The target is a Spy/CpxP family protein refolding chaperone from Pseudomonadota.

Target sequence: MRVKQMHDRLMIADAQEAQWGKVAQTMNDNAKTMDKLTQARIDRAKDMTAVDDLKSYGEITEAHAEGIRTLTPVFATLYASMSDPQKKQADMMFRHGDRRGDRHGMYKNRHHKRGPNLPPAN

Starting minibinder sequence: MTEEELERVFMEVLRVLYEYSYFDSSYMPLQEALFRKVVEFRDEPLSDEDIEAFIEFLEEFLEEFEELDE

The two are predicted to dock like this:
Amino acid sequence: MRVKQMHDRLMIADAQEAQWGKVAQTMNDNAKTMDKLTQARIDRAKDMTAVDDLKSYGEITEAHAEGIRTLTPVFATLYASMSDPQKKQADMMFRHGDRRGDRHGMYKNRHHKRGPNLPPAN
Amino acid sequence: MTEEELERVFMEVLRVLYEYSYFDSSYMPLQEALFRKVVEFRDEPLSDEDIEAFIEFLEEFLEEFEELDE
Repeated sequence: MRVKQMHDRLMIADAQEAQWGKVAQTMNDNAKTMDKLTQARIDRAKDMTAVDDLKSYGEITEAHAEGIRTLTPVFATLYASMSDPQKKQADMMFRHGDRRGDRHGMYKNRHHKRGPNLPPAN
Repeated sequence: MTEEELERVFMEVLRVLYEYSYFDSSYMPLQEALFRKVVEFRDEPLSDEDIEAFIEFLEEFLEEFEELDE
């Protein structure tokens, strides 16, 4: 779903599909690593000392940084193959994000009407 | 029961927040804040009503991101 959205928004051409596949695979592998680490943190949470807790958070942040480090060169190769219009679309997509102006989406898209006691946006 | 459902919805939200963090890094601190909230619920079990309210809040996040996919 999310990977498909990115593929469509970047207007990936047929000639770019192989390199796109490497980007998508890297994003999926990164997400699986984060899922495993997060599940392990939840499973151990009751028994973690403060030192364990700090180490587990360090593992999360390190995995996130490594995931970006691994993704960047793969995405850079794809970006280099993009036309100028595609590059501008990619730049705009990152600049605006999906909900950068909303941050959490709480102000504009409240389908359920959470009521007047809504927590402040972060 | 509701605790298992909270964990399932939470893992889904964290996965989505991580995926969007490439475009907005503010989702990473939010991800950690939500993890801490889940730990709090497990250490001090609240009423089923409080857990259901938090699940509904998390599902609202998922709905917001589903709309972005359109």

Every structure here is predicted, and every binding outcome is computed from those structures rather than measured.

## Trial 1: E7R/F35Y

The predicted effect of E7R/F35Y on binding is about neutral. On the binder's first helix, E7 hydrogen-bonds to target Q39 and rests against I42, but sits near the like-charged D43. R7 trades those contacts for a salt bridge with D43. On helix 2, Y35 keeps the phenylalanine's packing against target R41 and I42 and adds a hydrogen bond to the R41 backbone.

Attractive as that chemistry looks, the pair brings no net gain. The reference, meaning the best design so far and the one each trial builds on, remains the starting sequence.

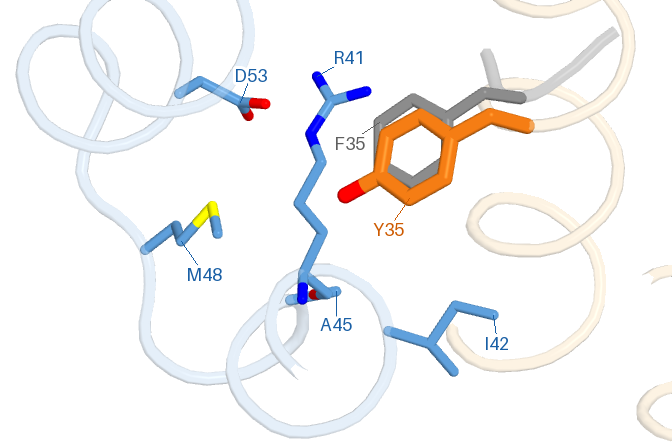
F35Y beside target R41, I42 and A45, with the old side chain in gray, the new one in orange and target residues in blue. In every panel, a dashed line is a polar contact in that particular model; some don't hold up in repeat predictions, and the text doesn't count them.

## Trial 2: E19R/E60D

Introduce E19R/E60D and what you get is a steep decline in predicted binding. In the reference, binder E19 lies against target R2, while binder E60 only grazes target K113. The variant has no reliable pose. Placing one arginine beside another plausibly causes repulsion, though the shortened acid at position 60 cannot be ruled out. Both mutations are dropped.

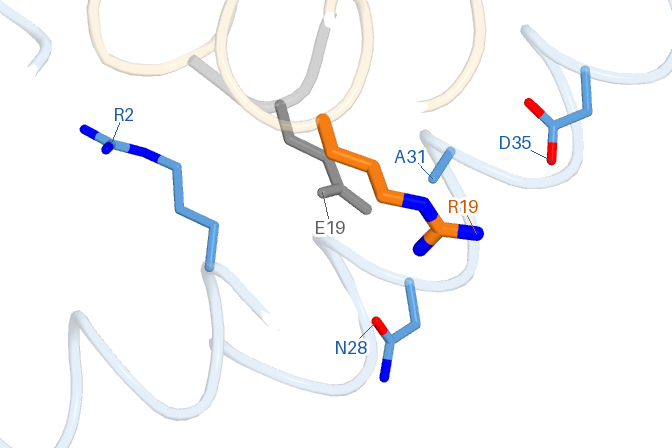
E19R with target R2, N28, A31 and D35.

## Trial 3: F23H/E32S

With F23H/E32S, the binder's predicted affinity falls sharply. Binder F23 normally nestles among target M6, M93, F94 and G97, and binder E32 forms a salt bridge with target R41 while touching Y57. Histidine is more polar than that greasy patch probably prefers, and serine lacks both the charge and the reach of glutamate. Either could explain why the variant cannot be placed with confidence, and the reference stands.

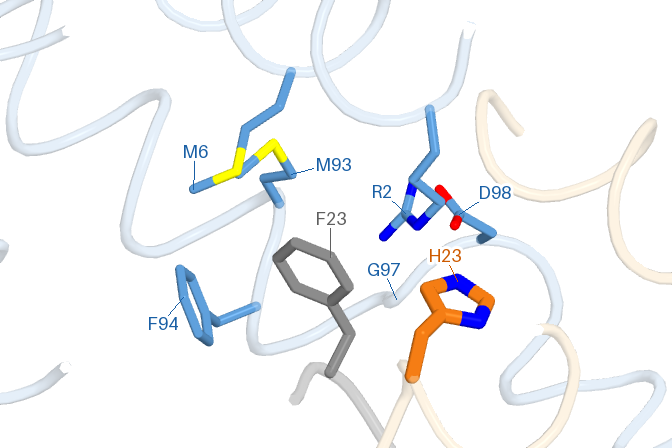
F23H, overlaid on the reference pose, among target M6, M93, F94 and G97.

## Trial 4: E7R/E70Q

Benchmarked against the reference, E7R/E70Q ranks far lower for predicted binding. Binder E7 sits by target Q39, I42 and D43, while E70, at the binder's very end, has no consistent partner. No dependable pose emerges. Since E7R is tolerated alongside F35Y, the contacts do not explain a loss this large. Neither mutation is kept.

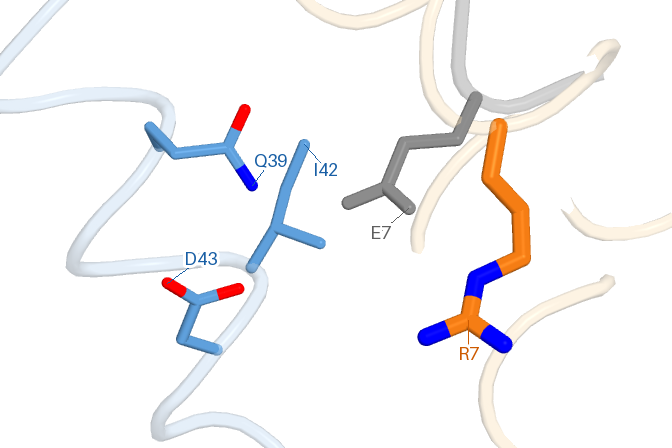
E7R, overlaid on the reference pose, near target Q39, I42 and D43.

## Trial 5: M28N/E32F

The computed effect of M28N/E32F is strongly unfavorable for binding. Binder M28 leans on target H64, and asparagine offers a shorter, more polar side chain for that job. Phenylalanine at binder position 32 could in principle pack with target Y57, but it cannot keep the salt bridge to R41. The variant's pose is too uncertain to show which change matters more, and the pair is discarded.

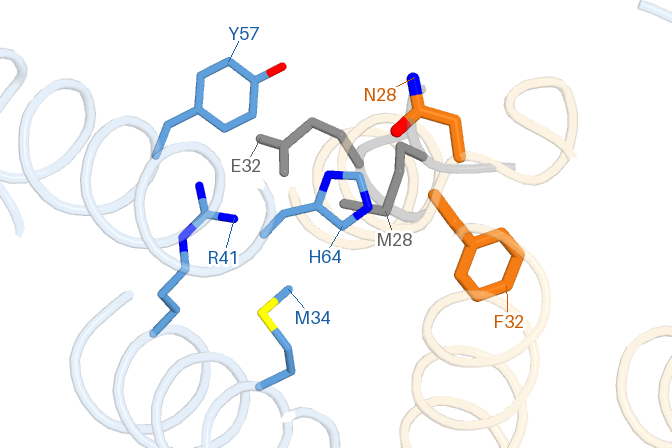
M28N/E32F, overlaid on the reference pose, with target M34, R41, Y57 and H64.

## Trial 6: F35Y/D69A

Introduce F35Y/D69A and you get essentially no shift in predicted binding. Binder Y35 again adds its hydrogen bond to the backbone of target R41. On helix 3, A69 still touches target Q5 as the aspartate did, although the overall pose moves. Both positions appear to accept these side chains, but an extra hydrogen bond is evidently no guarantee of a better design. The reference is unchanged.

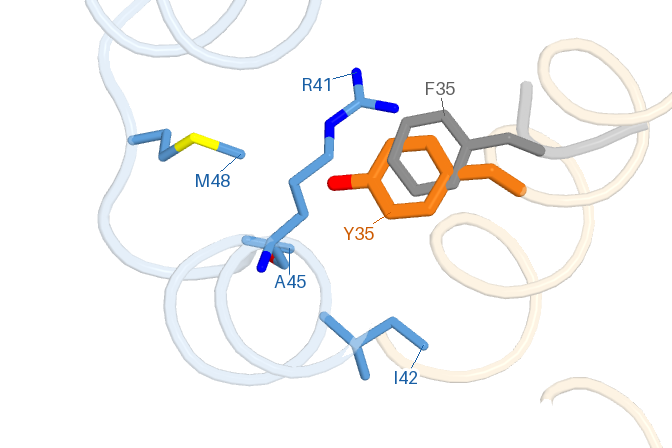
F35Y with target R41, I42, A45 and M48.

## Trial 7: Y27L/E67I

With Y27L/E67I, modelled affinity drops a long way. Both binder residues look peripheral in the reference: Y27 just brushes target R103, and E67 does the same to target N109. Yet replacing them with aliphatic side chains leaves no trustworthy pose. Such faint contacts do not account for the result, and neither mutation goes forward.

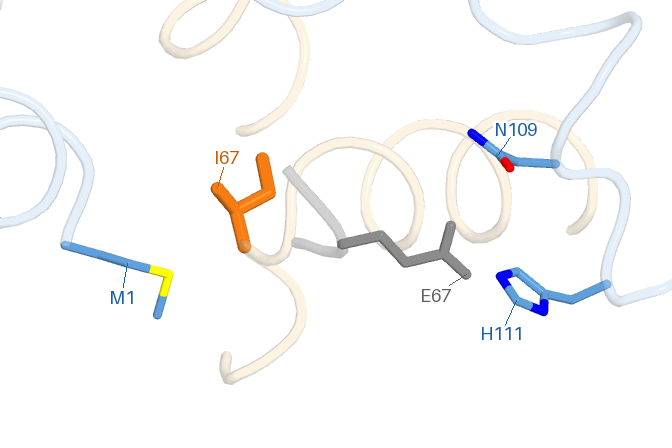
E67I, overlaid on the reference pose, near target M1, N109 and H111.

## Trial 8: E7A/E32R

Set against the reference, E7A/E32R ranks much lower for predicted binding. Alanine removes binder E7's repulsion with target D43, but also its hydrogen bond to Q39. E32R puts a positive charge where an acid paired with target R41. That reversal is a likely problem, consistent with the other variants that lose E32, though there is no firm pose to confirm it. The reference stays.

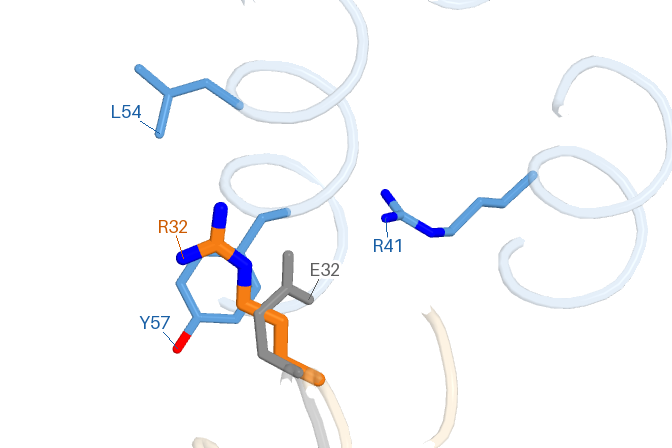
E32R with target R41, L54 and Y57.

## Trial 9: Y20L/Y27L

For Y20L/Y27L, the predicted effect on binding is heavily unfavorable. Binder Y20 hydrogen-bonds to target Q5 and lies against D98, and leucine has neither a hydroxyl nor a broad ring to offer them. That loss could explain the unresolved pose. However, Y27L has now appeared in two large declines despite Y27's marginal contact, so it may contribute too. Both tyrosines stay.

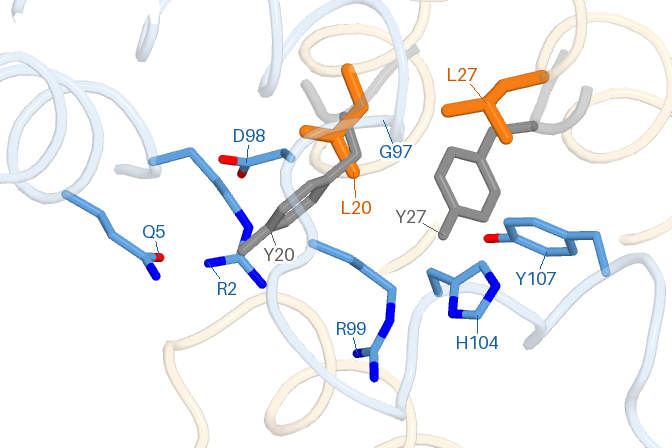
Y20L/Y27L with target Q5, D98, R99, H104 and Y107.

## Trial 10: Q31R/F35Y

Introduce Q31R/F35Y and the result is a large improvement in predicted binding. Binder Q31 has no stable contact, but the longer R31 reaches the target, packing against M34 and hydrogen-bonding to T38. Arginine suits such a spot, with a hydrocarbon stem for packing and a tip that donates hydrogen bonds. Binder Y35 makes its familiar bond to the target R41 backbone.

Elsewhere, binder V16 and E64 gain packing with target R2 and M106 respectively, while binder E7 and L14 lose theirs with target I42 and T38. Because the earlier F35Y pairs are neutral, R31 is a plausible driver, but it may need Y35 beside it. The pair becomes the new reference.

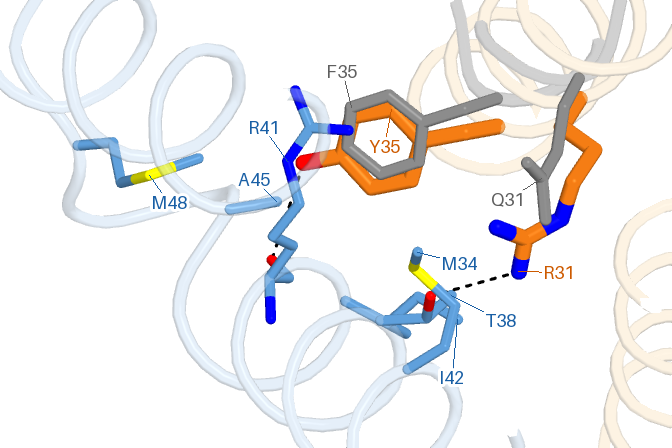
Q31R/F35Y with target M34, T38, R41 and I42.

## Trial 11: D24R/R42L

With D24R/R42L, expected affinity falls far below that of the new reference. Binder D24 sits in a loop with no lasting target contact, whereas binder R42 packs against target I42 and hydrogen-bonds to its backbone. A leucine side chain cannot make that bond, and reversing the loop's charge might disturb the binder itself. Without a reliable pose, both remain guesses. The pair is set aside.

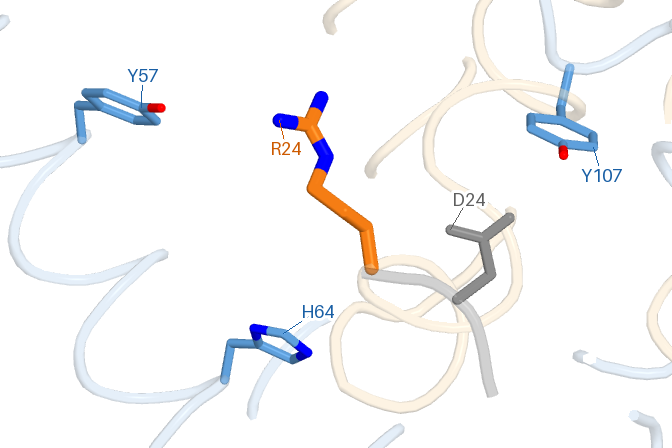
D24R, overlaid on the reference pose, with target Y57, H64 and Y107.

## Trial 12: F23L/E32R

Compared with the reference, F23L/E32R ranks far lower for computed binding. Binder F23 here contacts target M1, M93, F94, G97 and D98. Leucine keeps the hydrophobicity but gives up the flat ring, while E32R again sets a like charge against target R41. The pose is uncertain, and because E32R also features in an earlier large loss, leucine's own effect is unknown. Neither is adopted.

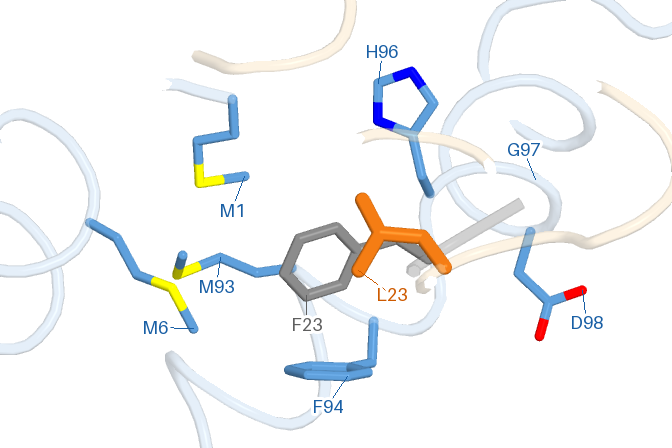
F23L among target M1, M6, M93, F94 and G97.

## Trial 13: S26Y/F57M

The modelled effect of S26Y/F57M is unfavorable for binding. Binder position 26 finds no steady partner as either serine or tyrosine. On helix 3, F57 rests against target P116, a contact that methionine does not hold. The pose shifts, costing the binder S21 hydrogen bond to target H64 and the binder E64 contact with target M106. Aromatic rings pack well on proline, so losing this one may contribute. The reference holds.

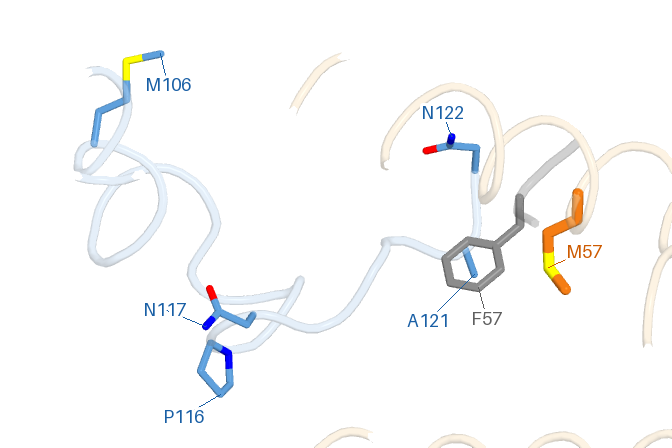
F57M with target M106, P116, N117 and A121.

## Trial 14: F10Y/Y35D

Introduce F10Y/Y35D and predicted binding declines severely. Binder F10 and Y35 both press against target I42, and Y35 also packs and hydrogen-bonds with target R41. An aspartate near an arginine may sound appealing, but it removes the ring and brings charge close to a hydrophobic side chain. The added hydroxyl at position 10 could also interfere. No convincing pose results, and both mutations are dropped.

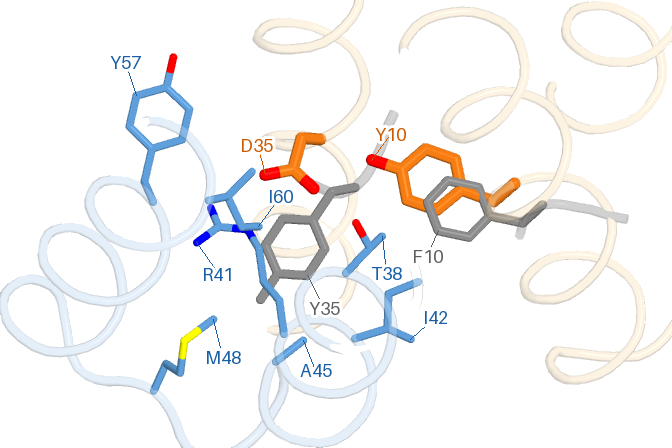
F10Y/Y35D with target T38, R41, I42 and A45.

## Trial 15: R42N/F54N

With R42N/F54N, the binder's predicted affinity rises. N42 gives up the arginine's backbone hydrogen bond to target I42 and now only skims that residue. Meanwhile binder position 54, previously without a regular partner, gains a hydrogen bond from its new asparagine to the backbone of target R114.

The pose shifts, and binder L30 and F61 pick up P119 and L118, respectively, in the target's C-terminal tail. Binder V38 takes over from F10 against target I42. A broader hold on the tail seems to outweigh the lost bond, although neither mutation is tested alone. Both carry forward into the new reference.

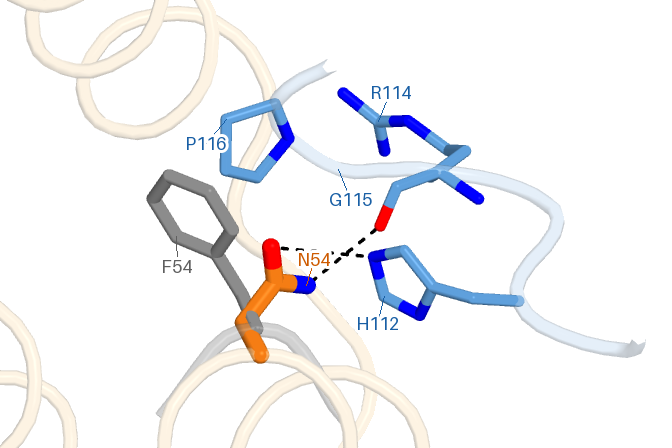
F54N with target H112, R114, G115 and P116.

## Trial 16: E7R/V16A

Benchmarked against this reference, E7R/V16A ranks lower for predicted binding. Binder R7 loses the glutamate's hydrogen bond to target Q39, and this time forms no salt bridge with D43 in exchange. Binder A16 still touches target R2.

As the pose moves, binder M11 slides from target D35 and T38 to I42, binder F23 gains target D98, and binder E19 loses its backbone bond to target M1. The same mutation can evidently make different contacts in different backgrounds. Neither is kept.

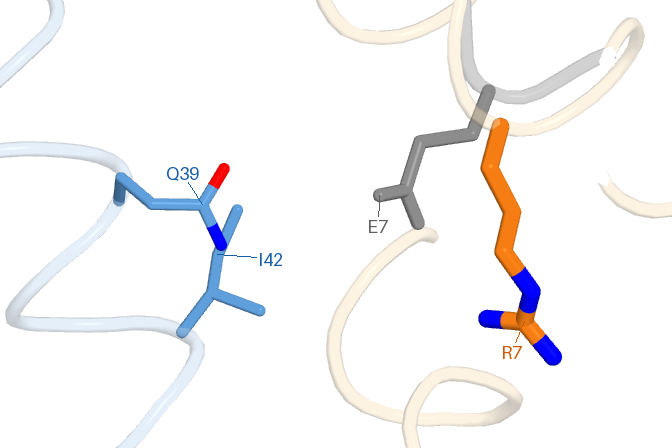
E7R near target Q39 and I42.

## Trial 17: V38L/D69A

V38L/D69A comes out roughly neutral for predicted binding. Binder L38 packs against target I42 just as valine does, and binder M11 joins it there in a shifted pose. Binder A69 loses the aspartate's contact with target Q5 and its salt bridge to R100. Binder L30, N54 and F57 also lose tail contacts. It is not clear from the contacts why these losses cost so little. The reference stays as it is.

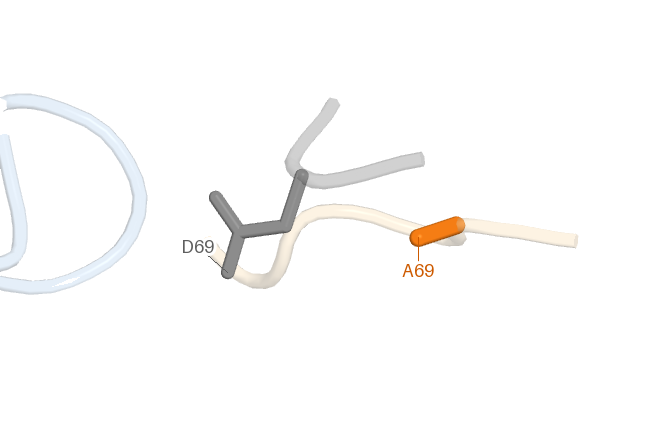
D69A, with the reference binder overlaid on the new pose and no target residue close enough to draw.

## Trial 18: Y18Q/Y27L

Introduce Y18Q/Y27L and what you get is a major decline in computed binding. Binder Y18 spans target N30, A31 and M34, whereas glutamine retains only M34. Binder position 27 stays marginal, moving from target A121 and N122 to R99. The altered pose also separates binder V16 from target R2 and breaks the bonds from binder E19 and N54 to target M1 and R114.

Losing the broad ring at position 18 is a reasonable explanation, but every variant containing Y27L has fared badly, so the blame cannot be assigned. Both are discarded.

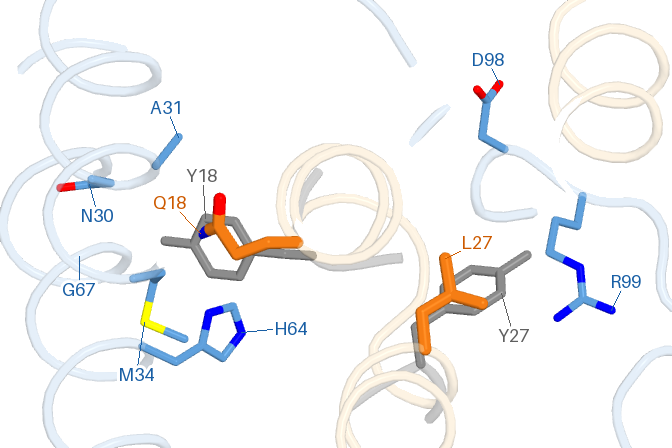
Y18Q/Y27L with target N30, A31, M34 and R99.

## Trial 19: Y22W/E44Y

With Y22W/E44Y, predicted affinity falls. Binder Y22 fits against target M27, I68 and L71 and hydrogen-bonds to N30. Tryptophan keeps only M27, suggesting that the larger ring fits poorly. In the binder's loop, Y44 loses the backbone hydrogen bond that E44 makes with target R114. The pose shifts too, costing contacts from binder E19, L30 and N54 to both ends of the target. The reference is retained.

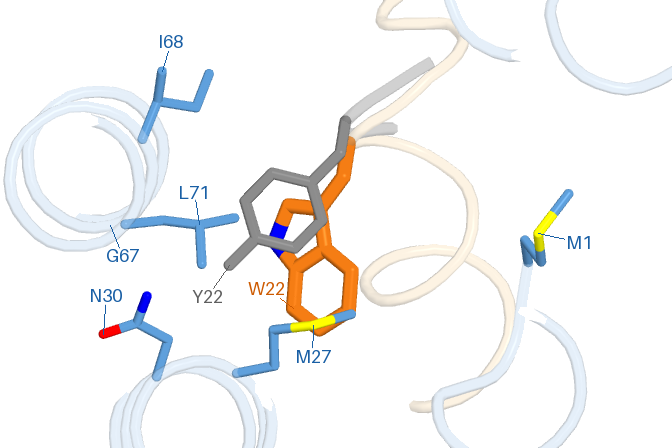
Y22W with target M27, N30, I68 and L71.

## The final design and what the target wants

The best design overall comes from trial 15. It carries Q31R/F35Y/R42N/F54N, ranks far above the start for predicted binding, and has a confidently modelled interface.

Final sequence: MTEEELERVFMEVLRVLYEYSYFDSSYMPLREALYRKVVEFNDEPLSDEDIEANIEFLEEFLEEFEELDE

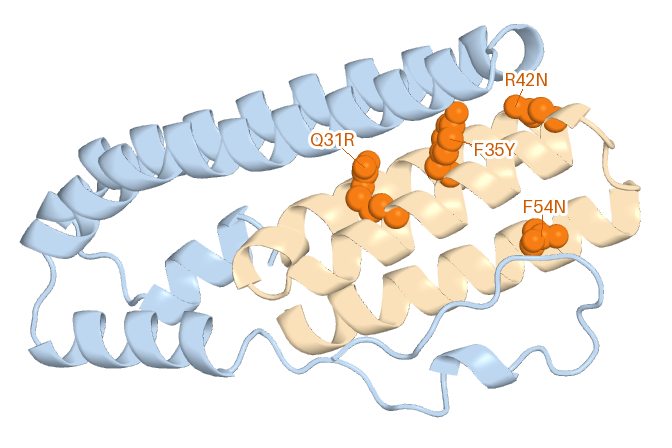
The whole final complex, with the target in pale blue, the binder in pale orange and the side chains changed by Q31R/F35Y/R42N/F54N as orange spheres.

Because the mutations come in pairs, the preferences at single positions are inferences. On binder helix 1, the predictions favor aromatic side chains: Y18 across target N30, A31 and M34, Y22 against target M27, I68 and L71, and F23 in the patch around target M93 and F94. Binder Y20 adds hydrogen bonds to target Q5 and R100, and an acid at binder position 19 complements target R2.

On helix 2, they favor a long hydrogen-bond donor, R31, reaching target M34 and T38, together with Y35 against target R41 and I42. Binder E32 supplies the negative charge for target R41, and every variant replacing it fares far worse. The target's tail offers a further surface, with its R114 backbone bonded to the binder's small, polar N54 and its P116, L118 and P119 covered by the binder's hydrophobic L30, F57 and F61.

The predictions argue against positive charge at binder positions 19 and 32, removing the interface's aromatic rings, enlarging Y22, or assuming that a lightly touching residue such as Y27 is free to change. Binder positions 38 and 69 appear more forgiving. Both predicted gains come from pairs that give an idle binder position a hydrogen bond to the target while preserving the central aromatic contacts.